# Tuning a Nanobody for a Mixed Helix-and-Strand Surface

A binder for this target has to solve two chemical problems at once. Part of the site is greasy, with aromatic and aliphatic side chains such as Y75, I84, F91 and L96. Threaded among them are charges of both signs, including the acid D85 and the base R103. A good partner must bury oily surface without stranding those charges, and it must do so across both helices and strands.

The target is a protein containing a transcription-repair-coupling factor domain, from a Prevotellaceae bacterium; the sequence shown may be only one domain of it. In bacteria, transcription-repair coupling factors link stalled RNA polymerase to DNA repair. The binder is a nanobody, a single antibody domain that makes contact mainly through three loops, CDR1 to CDR3. Residues are numbered sequentially along each chain, not by an antibody scheme.

No binding was measured here: the structures and the outcomes alike are computed predictions.

Target sequence: MLLYRELDSLASQEQIEAFRQRMKDRFGDLPPEGEELLRIVPLRALGRKAGAERLVLRKRTMTLYFVANPDSPFYRSNTFGKIIDFATQSFQRCVLEETGGKRRMKIKDVPSVETALLTLRAMLGGEE

Starting nanobody sequence: QVQLVESGGGLVQAGGSLRLSCAASGSVSSIIATGWYRQAPGKQRDFLAVIRSNGGTKYADSVKGRFTISRDNAKNTAYLQMNSLKVEDTAVYYCAAALFNSLSLDYWGQGTQVTVSS

In silico complex, binder last:
Amino acid sequence: MLLYRELDSLASQEQIEAFRQRMKDRFGDLPPEGEELLRIVPLRALGRKAGAERLVLRKRTMTLYFVANPDSPFYRSNTFGKIIDFATQSFQRCVLEETGGKRRMKIKDVPSVETALLTLRAMLGGEE
Amino acid sequence: QVQLVESGGGLVQAGGSLRLSCAASGSVSSIIATGWYRQAPGKQRDFLAVIRSNGGTKYADSVKGRFTISRDNAKNTAYLQMNSLKVEDTAVYYCAAALFNSLSLDYWGQGTQVTVSS
């Protein structure tokens, strides 16, 4: 319980690396599952930068849920332009959908949080 | 629904130019982006360029500087100006439209052949 609460509070790569080092000092090298949990923090941050209100990674598919209001300035933003550019370049992997007012982008072939991070970094053009 | 029809393909010598057209009809106001793609025999379909409804463009590295995408809103037509053509550009060229409120890139034209001879 305390470990998960601390993970929720991490916001920067510096905080994540400090937490990683404390865990290594106490327990040794993290198992793969622990390393995956630490990658969720920057994944949430990148999802917010991509304009996603919600991000789901399930069954090798990453889904970004966007603001429902079609008049939101988000849909005229440079960020949304990058999303469209990525979807049209990666047309075999990407589906943009609207169902019941929910607007989302599904990206296939995302088997891990690490791949999700790489995908979002490529979509947004680099630095996070 | 949107229908797309490509035209302007043909035979051209290496170093030459062609302009492809993608005429859209139907619910054209719902289009948020129009893209150009190509497929050479035995290869997967490749992205070339996209123009967004706000005018923004993006190009594949393989065609930057040689190809230009543009749009004429009065005619509901997107164009791909192809200059300095190479034999490697020989392919069937397709346009596609993205309509966010309906679905992703589900609307494709029938394709137009471009053959570049040496």

In the starting model, I32 in CDR1 rests on target I84. In CDR2, V50 meets T88, R52 packs on G81 and I84 and forms a salt bridge with D85, and K58 also packs on D85. In CDR3, F100 sits against Y75 and R103, N101 hydrogen-bonds to R103, S104 packs on V95 and L96 and pairs backbone to backbone with L96, and L105 covers T88 and F91. The framework helps too: Y37, R45 and W108 pack on F91, F47 packs on T88 and Q89, and Y37 hydrogen-bonds to the backbone of T88.

Each variant below is compared with the parent, meaning the best design so far. A variant becomes the new parent only if it ranks better.

## 1. F100P

The edit puts proline at position 100 in CDR3. Predicted binding is weaker, so the parent stays. The parent's F100 packs on target Y75 and R103; P100 only grazes L96 and E97, and neighboring N101 loses its hydrogen bond to R103. A likely reason is that proline has no aromatic ring to lay against Y75 and R103.

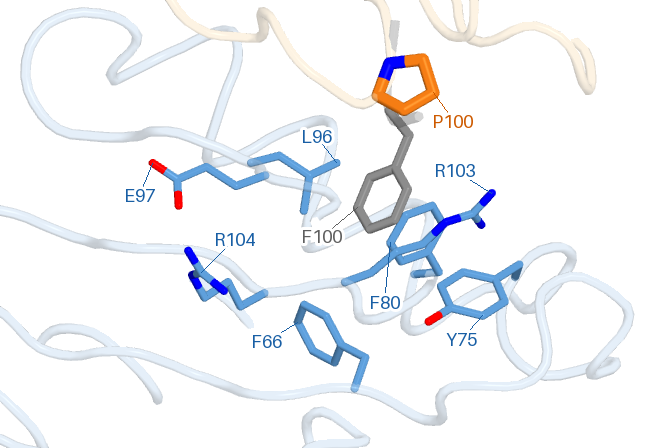
Close-up of F100P, with the old side chain in gray, the new one in orange and target residues including Y75, L96, E97 and R103 in blue. Here and below, any dashes link polar atoms that lie close in one sampled model; the discussion ignores those that don't recur across predictions.

## 2. F100Y

Here position 100 becomes tyrosine. The variant ranks about level with the parent, which is kept. Y100 still packs on Y75, and its backbone now hydrogen-bonds to R103. Around it, I32 gains F80, while L103 packs on R103 and pairs backbone to backbone with E97. Against that, R52 loses its packing on I84, S104 loses V95, and N101 loses its bond to R103. Tyrosine keeps the aromatic ring, which probably explains why so little changes overall.

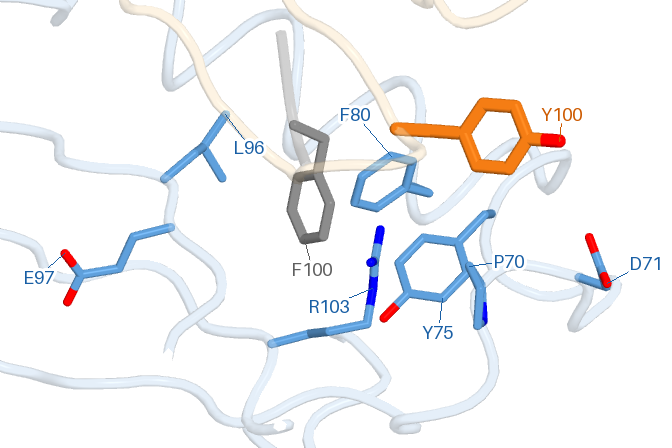
Close-up of F100Y, with target residues including Y75, F80, L96 and R103.

## 3. R52N/F100L

This variant pairs asparagine at position 52 in CDR2 with leucine at position 100. It is a far poorer predicted binder, and the parent remains. In the parent, R52 packs on G81 and I84 and bridges to D85, while F100 covers Y75 and R103. The model finds no trustworthy placement for the variant, so its new contacts cannot be read. Asparagine is uncharged and cannot replace the salt bridge, which may contribute, but the two edits cannot be separated here.

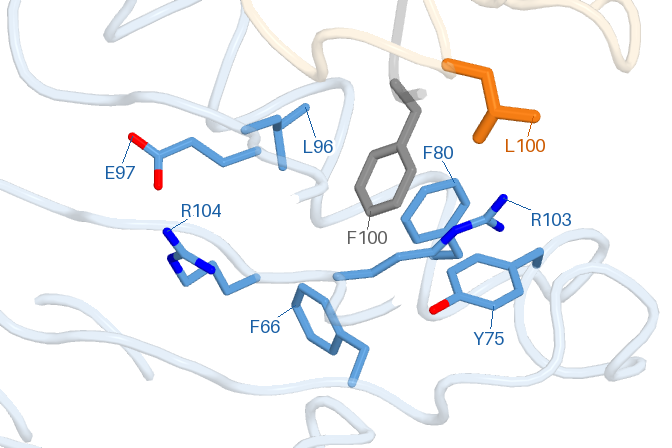
Close-up of F100L from the R52N/F100L variant, laid onto the earlier design's pose, with target residues including Y75, F80, L96 and R103.

## 4. F100Y/N101G

Tyrosine at position 100 is now joined by glycine at 101, the next residue in CDR3. The pair ranks worse than the parent, which stays in place. Y100 does well on paper, packing on Y75 and R103 and hydrogen-bonding to R103. G101, however, merely brushes E98 where N101 had bonded to R103. R52 gains a hydrogen bond to the backbone of G81 and L103 packs on E97, while S104 loses V95. Since F100Y alone ranks level, suspicion falls on N101G, perhaps because glycine removes a polar side chain and loosens the loop.

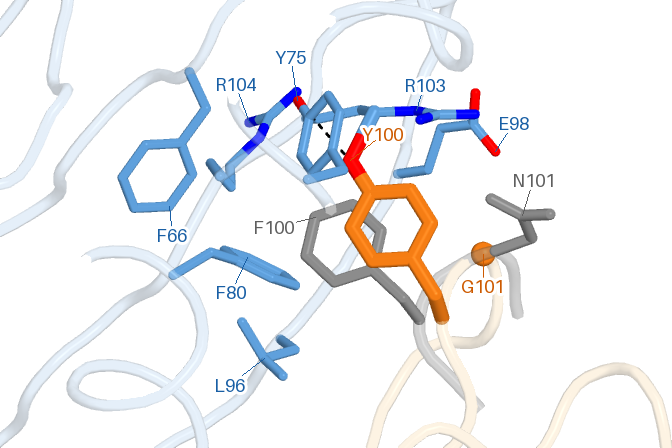
Close-up of F100Y and N101G, with target residues including Y75, F80, E98 and R103.

## 5. I32S

Position 32 in CDR1 changes from isoleucine to serine. Predicted binding is far weaker, and the parent carries on. I32 rests on I84, one oily side chain against another. With serine, the model no longer settles on a reliable pose. This is a single edit, so the loss belongs to it; the probable cause is that a small, polar side chain is a poor match for the greasy I84.

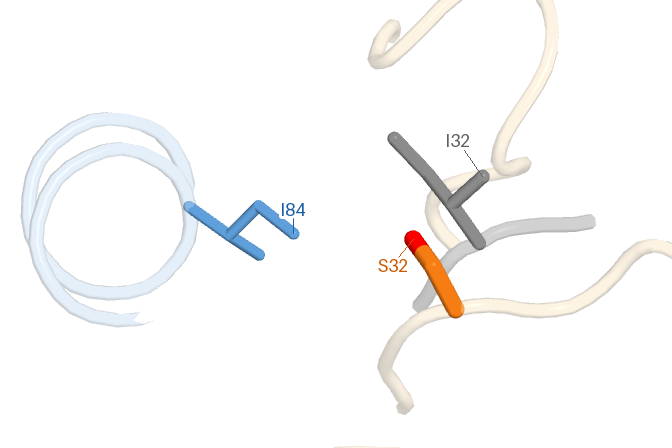
Close-up of I32S, with target residue I84.

## 6. R52H/F100Y

Histidine replaces R52 while tyrosine replaces F100. The variant ranks much the same as the parent, so nothing is carried forward. H52 packs on I84 and D85 and hydrogen-bonds to D85, in place of the arginine's salt bridge. The whole pose shifts: Y100 now packs on L96, E97, E98 and R103, I32 moves from I84 to L96, and N54 packs on R76 and bonds to the backbone of S77. Y37 gives up both its bond to T88 and its packing on F91. Histidine can still offer D85 a polar partner, which may help to keep the balance even.

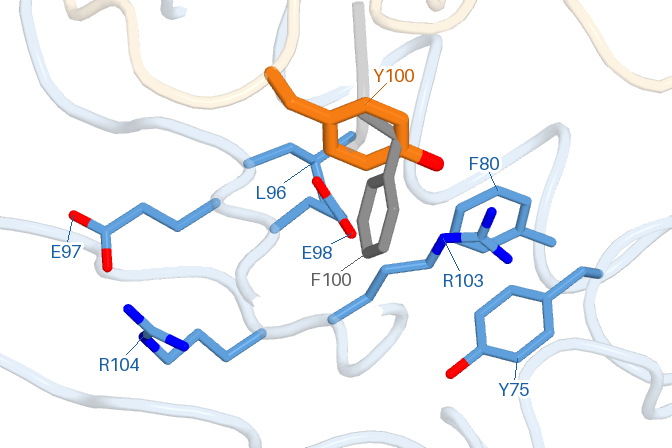
Close-up of F100Y from the R52H/F100Y variant, with target residues including Y75, L96, E97, E98 and R103.

## 7. K58Y/F100Q

This variant puts tyrosine at position 58 in CDR2 and glutamine at position 100. It ranks far worse, leaving the parent unchanged. K58 had packed on D85, and F100 on Y75 and R103; neither replacement can be placed with confidence. Glutamine is polar and lacks a ring, so it is a plausible source of trouble beside Y75, though K58Y could share the blame.

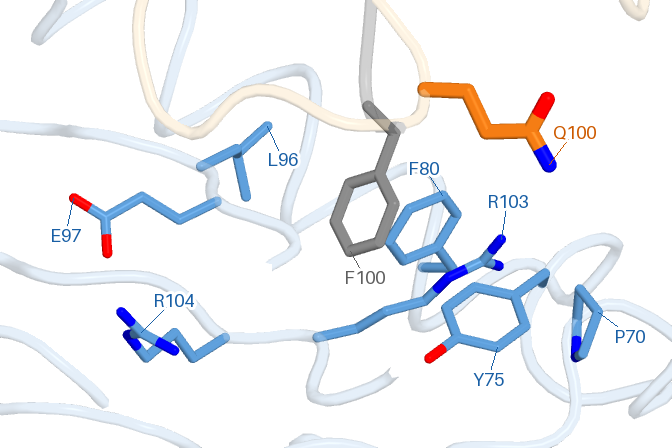
Close-up of F100Q from the K58Y/F100Q variant, laid onto the earlier design's pose, with target residues including Y75, F80, L96 and R103.

## 8. I32P/V50I

Proline goes in at position 32 and isoleucine at position 50 in CDR2. The result is a far poorer predicted binder, and the parent holds. Before the edits, I32 covers I84 and V50 packs on T88; afterwards, no dependable pose emerges. Proline is rigid and smaller than isoleucine, which may disturb CDR1 at a position already shown to be sensitive. The part played by V50I remains unknown.

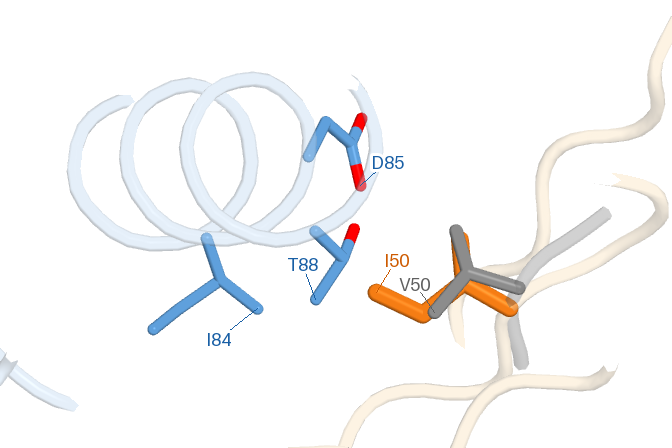
Close-up of V50I from the I32P/V50I variant, with target residues I84, D85 and T88.

## 9. V28T

Threonine replaces valine at position 28 in CDR1. Predicted binding is stronger, and V28T becomes the new parent. Neither side chain has a steady contact with the target, so the change shows up only elsewhere. I32 now reaches F80 as well as I84, and F100 gains packing on F66 and a backbone-to-backbone hydrogen bond with E98, while N101 loses its bond to R103. The new contacts fit the improvement, but they do not show how threonine brings them about.

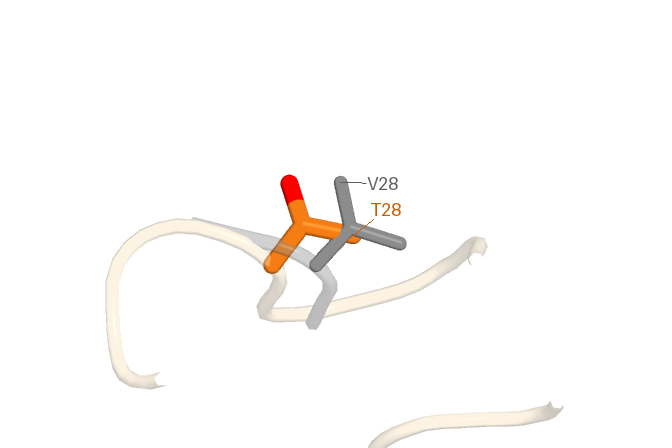
Close-up of V28T, where no target residue is close enough to be drawn.

## 10. F100L

On the new parent, leucine takes position 100, this time alone. The variant ranks worse, and the parent is retained. F100 had packed on F66, Y75, F80, L96 and R103 and paired with the backbone of E98. L100 keeps Y75 and F80 and adds P70, but loses the rest; L103 picks up L96. Leucine is oily but not aromatic, so greasiness alone seems not to be enough here.

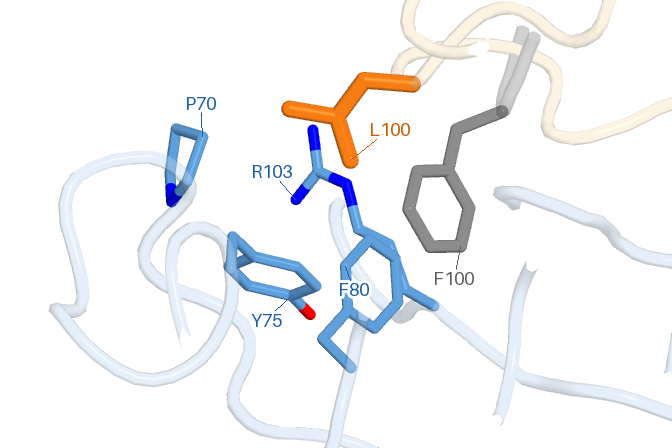
Close-up of F100L, with the old binder laid onto the new pose and target residues P70, Y75, F80 and R103.

## 11. K58Y/L105T

Tyrosine at position 58 is combined with threonine at position 105, late in CDR3. The variant is predicted to bind about as well as the parent, which is kept. Y58 holds on to D85 and Q89 and adds a hydrogen bond to Q89. T105 loses all steady contact, giving up the packing of L105 on T88 and F91. The backbone bond to E98 passes from F100 to N101. One reading is that the polar gain at 58 offsets the lost packing at 105; another is that neither matters much.

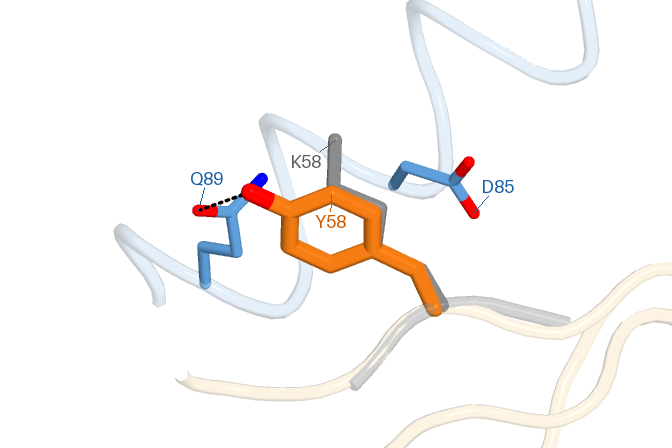
Close-up of K58Y from the K58Y/L105T variant, with target residues D85 and Q89.

## 12. L99F/S102T

Two CDR3 residues grow larger: phenylalanine at position 99 and threonine at position 102. Predicted binding is weaker, and the parent stays. Both positions only graze L96, before and after. The visible changes lie elsewhere: K58 loses Q89, and F100 loses F66 and its backbone bond to E98, while the backbone of R45 gains a bond to Q92. The added bulk may nudge F100 out of its best position, but the model cannot say which edit is responsible.

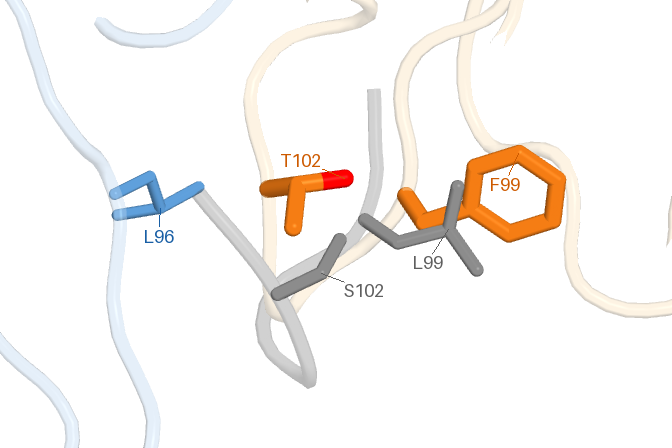
Close-up of L99F and S102T, with target residue L96.

## 13. L99Q/F100R

Glutamine now replaces L99, and arginine replaces F100. This variant ranks far worse, so the parent is untouched. Q99 has no steady contact, and R100 sits close to target R103 in place of F100's broad aromatic packing. I32 also loses F80, though L103 gains L96. Two positive charges side by side repel each other, a likely part of the problem, with L99Q's share unresolved.

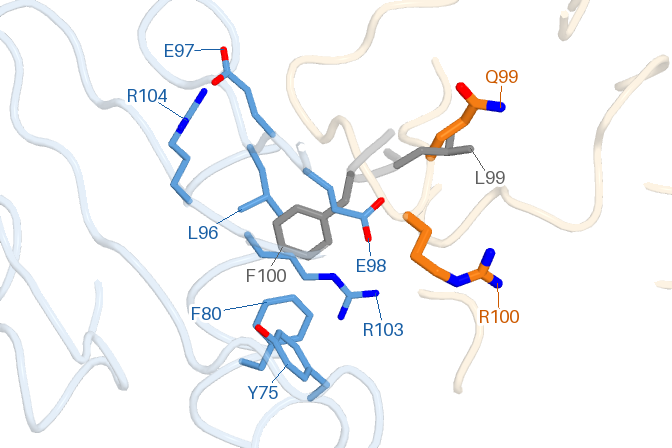
Close-up of L99Q and F100R, with target residues including Y75, F80, L96, E98 and R103.

## 14. S104G/L105A

Two neighbors near the end of CDR3 shrink, serine to glycine at 104 and leucine to alanine at 105. The variant ranks better and becomes the new parent. G104 only skims V95, L96 and E97 where S104 had packed on V95 and L96, and A105 gives up T88 and F91. N101 takes over the backbone bond to E98 from F100. Contacts are mostly lost, so they do not explain the gain; smaller side chains may simply let the loop settle more comfortably.

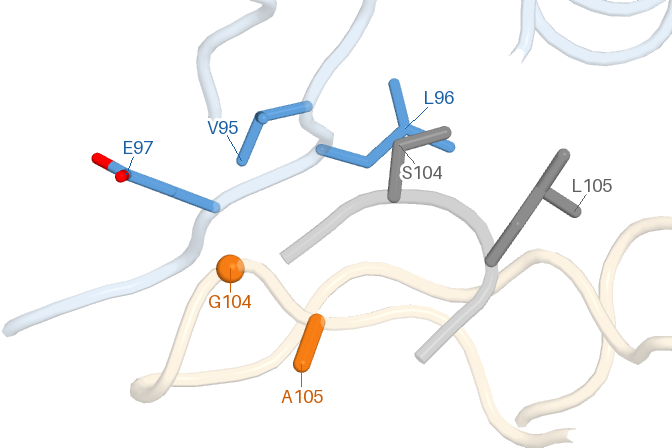
Close-up of S104G and L105A, with the old binder laid onto the new pose and target residues V95, L96 and E97.

## 15. A33L/F100N

Leucine replaces A33 in CDR1, and asparagine replaces F100. The variant is a far poorer predicted binder, and the parent stands. A33 lightly touches I84 and T88, while F100 packs on F66, Y75, F80, L96, E97 and R103. With both edits, no credible pose is found. Asparagine is small and polar, a poor substitute for a ring in oily surroundings, though A33L's extra bulk may also do harm.

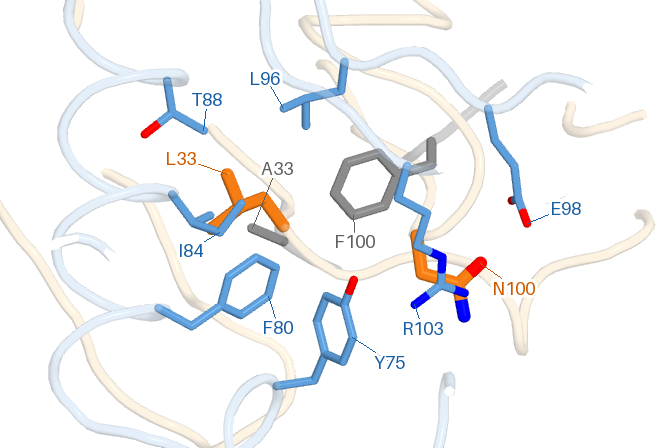
Close-up of A33L and F100N, laid onto the earlier design's pose, with target residues including Y75, F80, I84, T88 and R103.

## The final design

The overall best carries V28T, S104G and L105A, and its predicted binding is far stronger than that of the starting design.

Final nanobody sequence: QVQLVESGGGLVQAGGSLRLSCAASGSTSSIIATGWYRQAPGKQRDFLAVIRSNGGTKYADSVKGRFTISRDNAKNTAYLQMNSLKVEDTAVYYCAAALFNSLGADYWGQGTQVTVSS

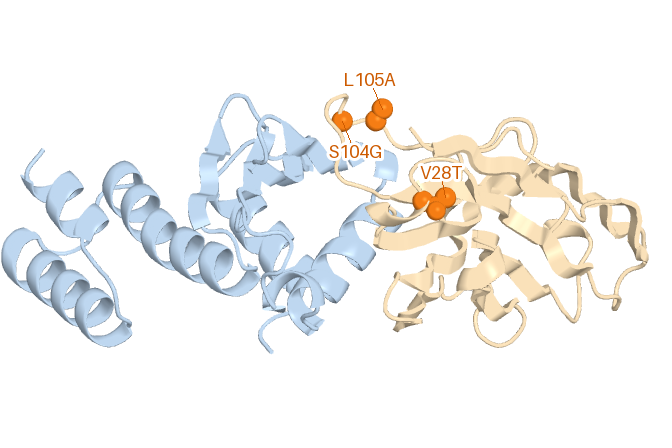
The whole final complex, with the target in pale blue, the binder in pale orange and the side chains that differ from the start shown as orange spheres.

## What this target wants from a binder

The predictions favor a large aromatic side chain at position 100, set among F66, Y75, F80, L96 and R103. Phenylalanine is the choice that lasts, and tyrosine ranks level when tried alone. Leucine and proline are each predicted to be worse on their own. Glutamine, arginine and asparagine appear only in variants that rank far worse, always beside a second edit, so their individual costs are uncertain; a positive charge facing R103 looks especially unwise.

Position 32 calls for an oily side chain against I84 and F80. Serine alone is predicted to be very costly, and proline fares no better in its pair. Position 52 faces D85, where arginine's positive charge suits the acid. Histidine seems tolerable alongside F100Y, whereas asparagine is untested alone. At position 58, lysine and tyrosine can both reach D85 and Q89, but tyrosine has been tried only in pairs.

At 101, asparagine is the safer choice, since adding glycine to F100Y turns a level result into a worse one. Its side-chain bond to R103 seems dispensable, however, because the better V28T variant lacks it. At 104 and 105, small residues are favored as a pair, and L105's packing on T88 and F91 appears expendable. Larger side chains at 99 and 102 are best avoided together, while changes at 33 and 50 remain unresolved. Threonine at 28 is favored for reasons the contacts leave open.

The framework residues Y37, R45, F47 and W108 were never edited. They hold T88, Q89 and F91 in the final model, so keeping them is the cautious course. The broader lesson is to protect the aromatic anchor at 100, the oily contact at 32 and the charge match at 52, and not to assume that more contact means a better predicted binder.